Side chains at the interface of a nanobody and formate dehydrogenase subunit delta

A helical asparagine is the most distinctive residue of this site on formate dehydrogenase subunit delta from Gammaproteobacteria. Its amide can both donate and accept hydrogen bonds, and side chains of our binder, a nanobody, gather around it. All structures and binding effects described here are computed predictions, and none has been measured.

Target sequence: MANEQRSSLTYMANQIADNLRHGATSEEAAVEQIHNHMEKFWARPMKRRIVADLDTTAAELDPLARRAVERLATKHA

Starting nanobody: QVQLQESGGGLVQPGGSLRLSCAASGSVSSISLTGWYRQPPGKQREWVATILADGKIYYADSVKGRFAISRDNAKNTVYLQMNDLKPEDTAVYYCNAIGPGGVSWGQGTQVTVSS

In silico complex, binder last:
Amino acid sequence: MANEQRSSLTYMANQIADNLRHGATSEEAAVEQIHNHMEKFWARPMKRRIVADLDTTAAELDPLARRAVERLATKHA
Amino acid sequence: QVQLQESGGGLVQPGGSLRLSCAASGSVSSISLTGWYRQPPGKQREWVATILADGKIYYADSVKGRFAISRDNAKNTVYLQMNDLKPEDTAVYYCNAIGPGGVSWGQGTQVTVSS
């Protein structure tokens, strides 16, 4: 694909999952790595938005990315 | 916005080496992750290696020990050093980067490993 950019938070989360899942020793470890990446590198408004949209975007999220976002939601509850 | 340009592909014999470059421009200071992917002929794109902004590095099992990812922050360039190349490494190689504007992909560079 030629020089393409996507700005949706769902797409970003899925790409994080795609980059991190294979280096982890288990699915639980992958979820932790994805979650920690979002915590470390995403701005607070981005984290709030993906959590706020979870009910409507969950089907579009990679299963590991969805679990990481659910962890974000629990931590900030 | 972040723009990415891959380079360094080519034709190489088995056992040979190539170094791919992924040069980033635009809003590069906020890139949190750069990844390398490849698409073999007739197959789906597959993940190869990742470097995080904090320096953590991950590799696919199929390339571990043969490929090395690195970053030159002065040039805003991520490299993929590919050693001991095999015919199975033949693919179009793409980089992507995740930053504040979203995910950017490069155009791809062809790597062909053949006698």
């Amino acid at each position: 694909m030629a020089n393409e950019q996507r700005s949706s938070l769902t797409y970003m989360a899925n790409q994080i999952a795609d980059n991190l899942r294979h280096g982890a020793t288990s699915e639980e470890a992958a979820v932790e790595q994805i979650h920690n990446h979002m915590e470390k590198f995403w701005a607070r408004p981005m984290k709030r938005r993906i959590v706020a949209d979870l009910d409507t975007t969950a089907a579009e999220l990679d299963p590991l990315a969805r679990r990481a976002v659910e962890r974000l939601a629990t931590k900030h509850a | 916005q972040v723009q990415l340009q891959e380079s360094g592909g080519g034709l190489v014999q088995p056992g040979g080496s190539l170094r791919l470059s992924c040069a980033a421009s635009g809003s590069v200071s906020s890139i949190s992750l750069t990844g390398w992917y490849r698409q073999p002929p007739g197959k789906q794109r597959e993940w190869v290696a990742t470097i995080l902004a904090d320096g953590k590095i991950y590799y696919a099992d199929s390339v571990k020990g043969r490929f090395a990812i690195s970053r030159d922050n002065a040039k805003n360039t991520v490299y993929l050093q590919m050693n001991d190349l095999k015919p199975e490494d033949t693919a179009v190689y793409y980089c992507n980067a995740i930053g504040p504007g979203g995910v950017s992909w490069g155009q791809g560079t062809q790597v062909t490993v053949s006698s």

Numbering is sequential along each chain and follows no antibody scheme. The asparagine is target Asn19, which hydrogen-bonds with binder Tyr37 and Thr50 and lies against binder Leu33. Binder Asp54 forms a salt bridge with target Lys40, while binder Val103 and Trp105 pair their backbones with the target's N-terminal strand. Each mutant is made from the best design so far, the incumbent, and compared with it. Substitutions are always in the binder.

The first mutant combines L33F in CDR1 with I98Y in CDR3. Leu33 rests against target Asn19 and His37, and Ile98 against target Gln15 and Ile16. Predicted binding is far weaker, and the model cannot place the nanobody reliably. Aromatic rings may be too bulky against these helices, though either substitution could be responsible.

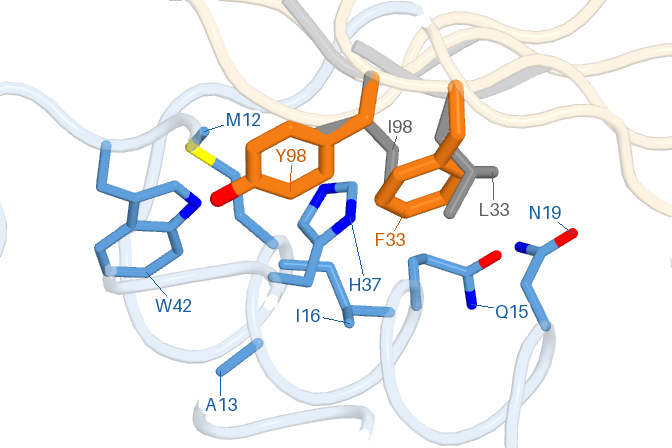
I98Y and L33F, laid onto the earlier design's pose near target Gln15, Ile16, Asn19 and His37, with old side chains gray, new ones orange and target residues blue. The close-ups each come from a single predicted structure, whose polar contacts are dashed; the text counts only contacts that most of the models share.

Next come S32G and I98V. Ser32 hydrogen-bonds to target His37 and touches target Phe41, while Ile98 lies on target Gln15 and Ile16. Predicted affinity is higher, and this mutant becomes the incumbent. Val98 keeps the isoleucine's partners, whereas Gly32 only grazes the serine's. Binder Leu33 gains target Ile16 and binder Pro100 gains target Met46, although the Asp54 salt bridge is lost. Smaller residues may let their neighbors settle closer, but we cannot divide the credit.

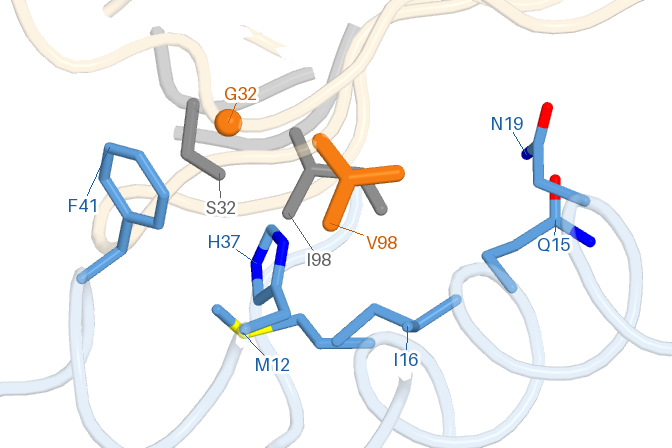
I98V and S32G with target Gln15, Ile16, His37 and Phe41.

P100L and V103I both alter CDR3. Pro100 contacts target Phe41 and Met46. Val103 sits against target Tyr11, Met12 and Gln15, with its backbone hydrogen-bonded to that of target Arg6. The calculation strongly disfavors the pair. It yields no dependable complex, so contacts cannot tell us which larger side chain is the trouble.

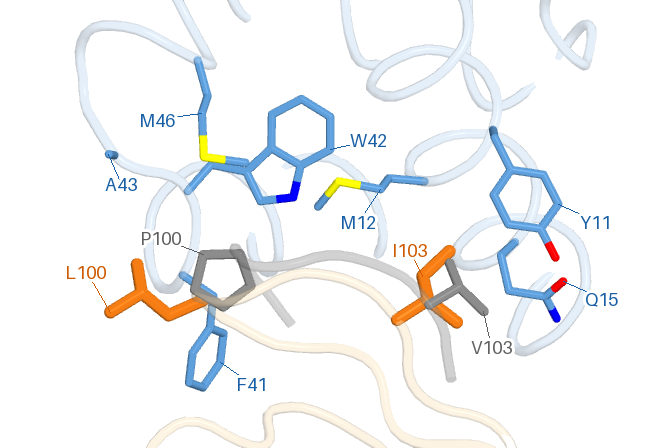
V103I and P100L with target Tyr11, Met12, Phe41 and Met46.

Another mutant pairs V103I with T34V, changing the same valine and a CDR1 threonine that just brushes target Asn19. Predicted affinity is much lower. Ile103 still touches target Tyr11, Met12 and Gln15 but lacks the backbone bond to target Arg6. Binder Asn96 gains packing with target Gln15, and binder Pro100 loses target Met46. Isoleucine's extra carbon plausibly pushes the backbone away from the target strand, though T34V is not excluded.

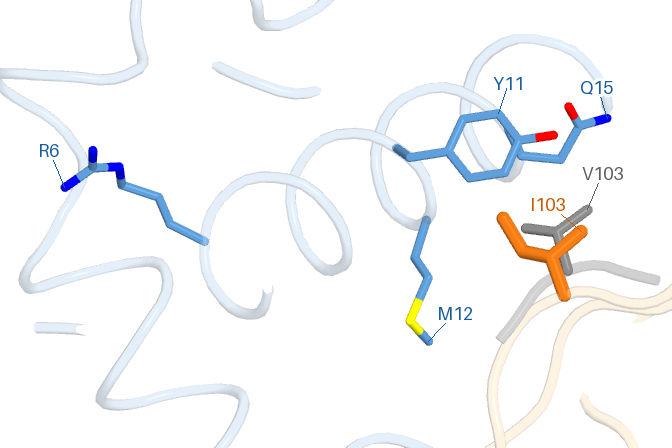
V103I among target Arg6, Tyr11, Met12 and Gln15.

I31L and G101L change two peripheral residues: Ile31 is marginally in contact with target Phe41, and Gly101 with target Ser7 and Met12. By the model, this mutant is less likely to bind. Leu31 has no lasting partner, and the Leu101 backbone hydrogen-bonds to target Gln5. Binder Leu33 and Asn96 gain packing on target Leu20 and Gln15 respectively, but binder Pro100 again leaves target Met46. Replacing glycine may reshape CDR3 at a cost that the added contacts do not repay.

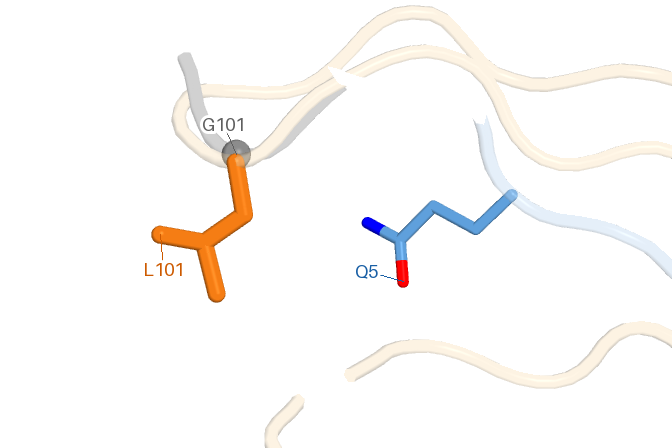
G101L beside target Gln5.

Now consider P100I with V103L, replacing the proline on target Phe41 and Met46 and the valine on target Tyr11, Met12 and Gln15. Predicted binding is much weaker, with no trustworthy arrangement of the chains. Leucine is longer than valine and lacks its strand-favoring beta branch, which may matter at 103, but the effect of Ile100 cannot be separated.

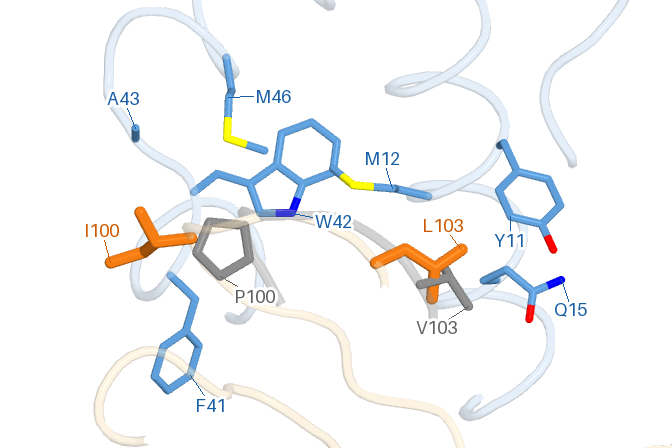
V103L and P100I with target Tyr11, Met12, Phe41 and Met46.

G32S and G101V replace two glycines, the former lightly touching target His37 and Phe41, the latter target Ser7 and Met12. The mutant is heavily disfavored by the calculation. Ser32 recovers its original hydrogen bond and packing, while Val101 only skims target Gln5, Ser7 and Met12. Packing is lost between binder Tyr37 and target Asn19, and between binder Pro100 and target Met46. A local gain seems to come with a poorer fit elsewhere.

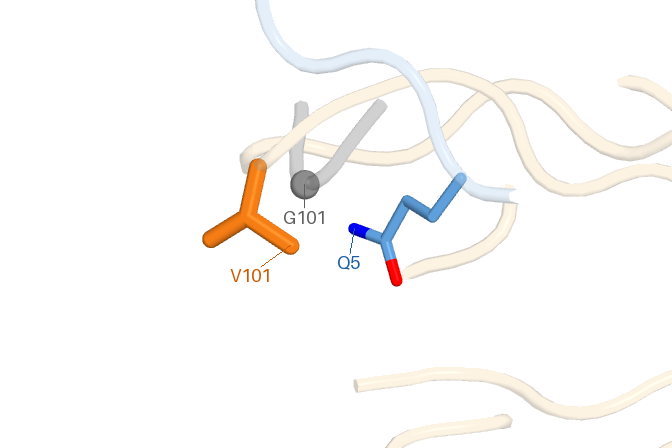
G101V beside target Gln5.

S30V alters a serine at the fringe of target Phe41, and its companion V103R alters the valine against target Tyr11, Met12 and Gln15. The model finds binding far less likely and settles on no clear complex. A long, charged arginine probably suits this compact, largely nonpolar patch poorly, although Val30 may contribute.

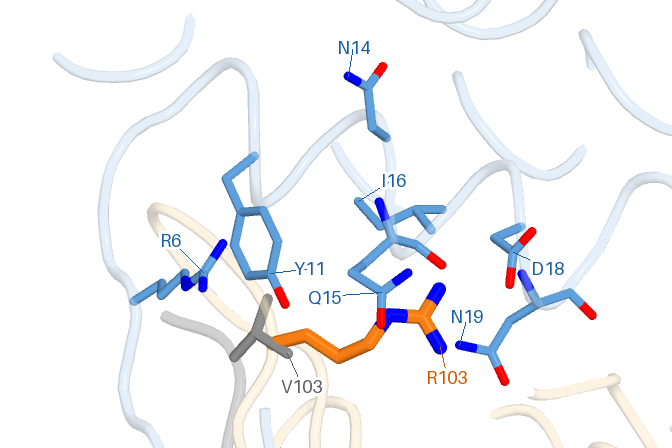
V103R, laid onto the earlier design's pose near target Tyr11, Asn14, Gln15 and Asp18.

In the mutant with G35R and Y59W, neither old residue touches much: Gly35 grazes target Asn19, and Tyr59 has no consistent partner. Predicted affinity is far lower, and no reliable binding geometry emerges. One reading is that glycine leaves room for the hydrogen bonds around target Asn19, which arginine would crowd.

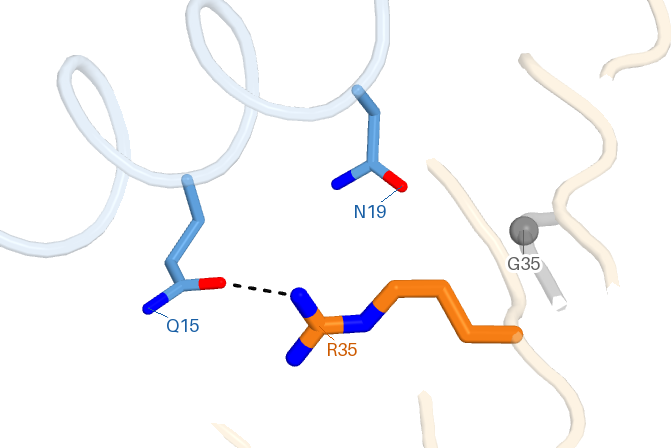
G35R with target Gln15 and Asn19.

T50Y comes with P100D. Thr50, in CDR2, packs against target Asn19 and hydrogen-bonds to both its side chain and backbone, while Pro100 lies on target Phe41 and Met46. The calculation disfavors this mutant by a wide margin and leaves its placement uncertain. Tyrosine probably cannot put its hydroxyl where threonine does, and aspartate brings charge to a hydrophobic surface. Either might suffice.

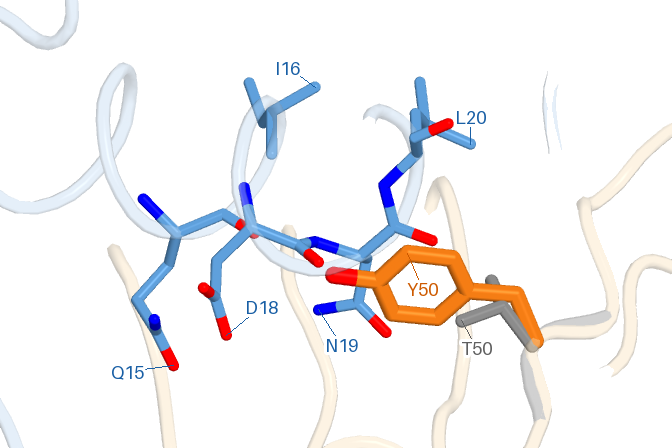
T50Y, laid onto the earlier design's pose near target Asp18, Asn19 and Leu20.

K56P is tried with P100L. Lys56, in CDR2, scarcely reaches target Gln33, and Pro100 contacts target Phe41 and Met46. Predicted binding is stronger, so both substitutions join S32G and I98V in the incumbent. Leu100 packs against target Trp42 and Met46. Pro56 makes no steady contact, but nearby Asp54 regains its salt bridge to target Lys40 and packs on that lysine and target Phe41. Leucine may fill the hydrophobic patch better, and proline may steady CDR2. In hindsight, V103I looks the likelier problem in the earlier P100L mutant.

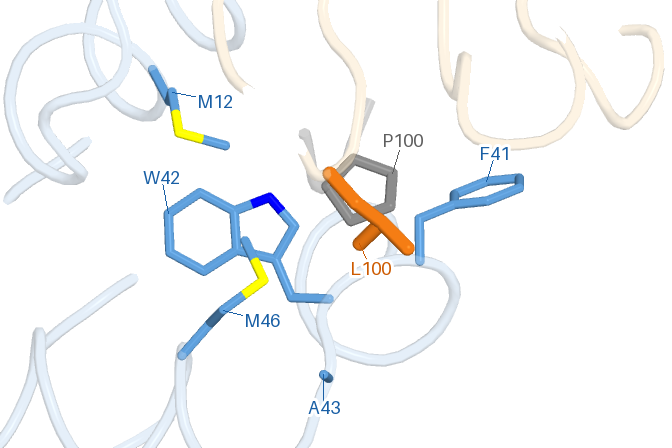
P100L with target Phe41, Trp42 and Met46.

L33I and V103I place isoleucine at two sites. Leu33 touches target Ile16, Asn19 and His37, and Val103 holds its place by target Arg6, Tyr11, Met12 and Gln15. Predicted affinity is much lower, without a credible complex to inspect. Moving the branch point at 33 may hurt, but V103I has now fared badly with three different companions.

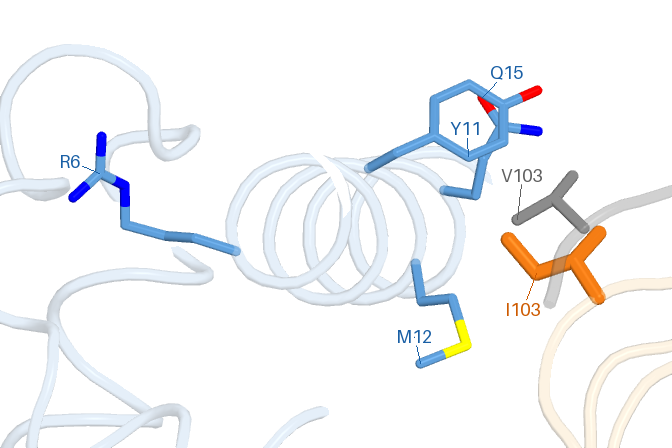
V103I with target Arg6, Tyr11, Met12 and Gln15.

G32S returns alongside L100R. Gly32 lies loosely by target His37 and Phe41, and Leu100 rests on target Trp42 and Met46. Predicted binding is weaker. Ser32 again bonds to target His37 and packs on target Phe41, while Arg100 keeps target Met46 but loses Trp42. Arginine's aliphatic stem may only partly replace leucine, and the serine could also carry a cost.

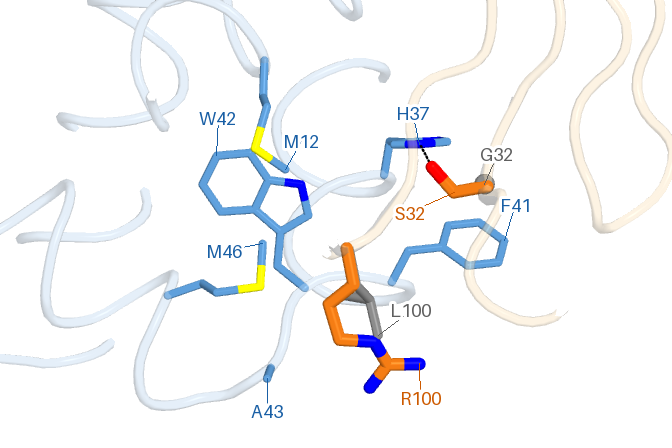
L100R and G32S with target His37, Phe41, Trp42 and Met46.

G99A and G101K replace the glycines flanking Leu100. Gly99 brushes target Met12, and Gly101 brushes target Arg6 and Ser7. By the model, the mutant is much less likely to bind. The new side chains hardly engage the target, and target Gln15 loses its hydrogen bond with binder Tyr37 and its packing with binder Asn96. The loop may need backbone angles that glycine adopts most easily.

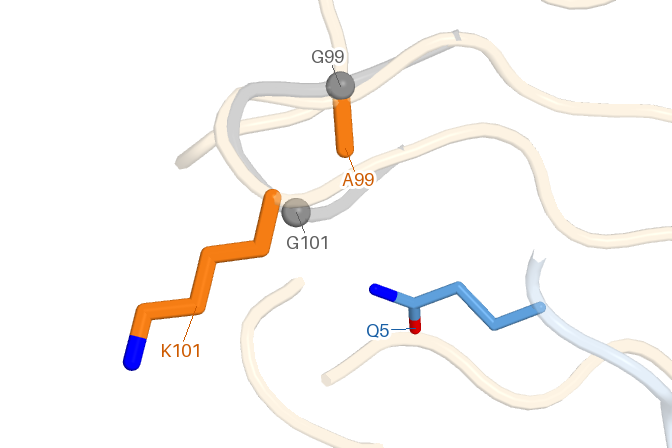
G101K and G99A with target Gln5.

V28T and T34V both fall in CDR1, where Val28 has no regular target contact and Thr34 just reaches target Asn19. The calculation favors this mutant, which becomes the incumbent. Neither position changes its contacts, but binder Asn96 gains a hydrogen bond to target Gln15. Direct contacts do not explain the gain, which may reflect an adjustment within the nanobody. The result also points to V103I as the likelier liability in the earlier T34V mutant.

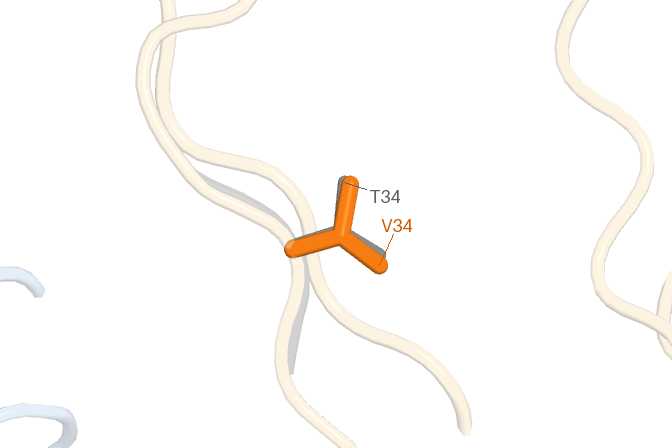
T34V, with no target residue close enough to be drawn.

L100E and V103W change the leucine on target Trp42 and Met46 and the valine that pairs with target Arg6. Predicted affinity is far lower. The nanobody shifts, and Glu100 retains only target Met46. Trp103 touches target Tyr11, Met12 and Gln15 without the backbone bond, and binder Trp105 loses its hydrogen bond to target Tyr11. Bulk at 103 probably disturbs the strand pairing, while charge at 100 is a poor match for nonpolar neighbors.

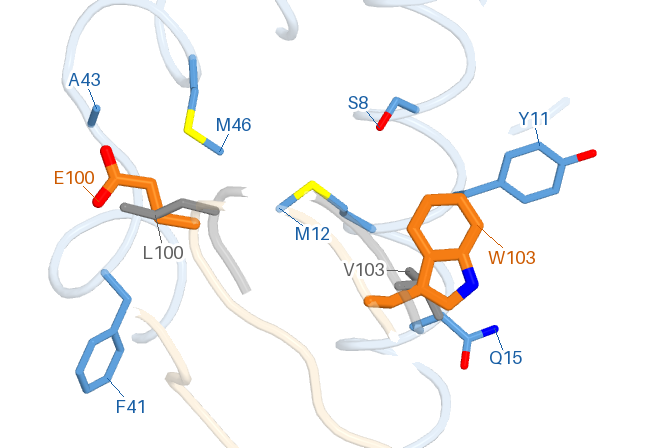
V103W and L100E with target Tyr11, Met12, Gln15 and Met46.

The best design overall carries V28T, S32G, T34V, K56P, I98V and P100L. Its predicted binding is far stronger than that of the starting nanobody, and its interface is modelled with confidence.

Final nanobody: QVQLQESGGGLVQPGGSLRLSCAASGSTSSIGLVGWYRQPPGKQREWVATILADGPIYYADSVKGRFAISRDNAKNTVYLQMNDLKPEDTAVYYCNAVGLGGVSWGQGTQVTVSS

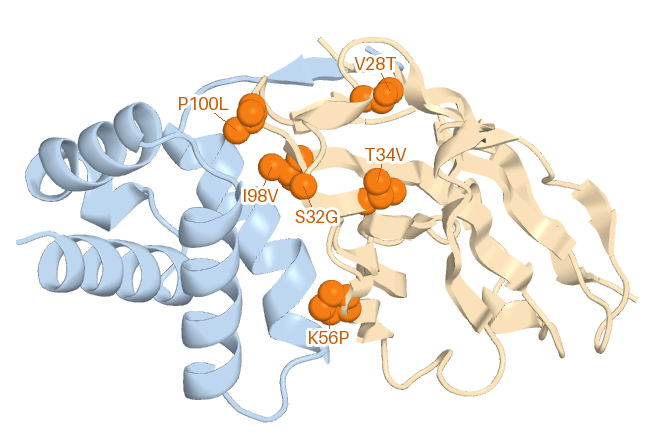
The whole final complex, with the target pale blue, the binder pale orange and side chains that differ from the start as orange spheres.

For this target, the predictions favor a polar center bordered by closely fitted hydrophobic residues. Binder Tyr37, Trp47, Thr50 and Asn96 supply hydrogen bonds around target Asn19, with Tyr37 and Asn96 also reaching target Gln15. Modest aliphatic side chains, Leu33 and Val98, cover target Ile16. Leucine at 100 suits target Trp42 and Met46, and an acidic residue at 54 meets target Lys40. At the target's N-terminal strand, the predictions favor backbone pairing through binder Trp105 and a compact valine at 103, since every mutant with isoleucine, leucine, arginine or tryptophan at 103 is strongly disfavored.

The predictions also favor glycine at binder positions 32, 35, 99 and 101, and argue against aromatic rings at 33, 50 and 98 and charge at 100. Because the substitutions come in pairs, these preferences are inferences, firmest where a result recurs with different companions. Room for the existing contacts appears to matter more to predicted binding than an extra hydrogen bond or a larger side chain.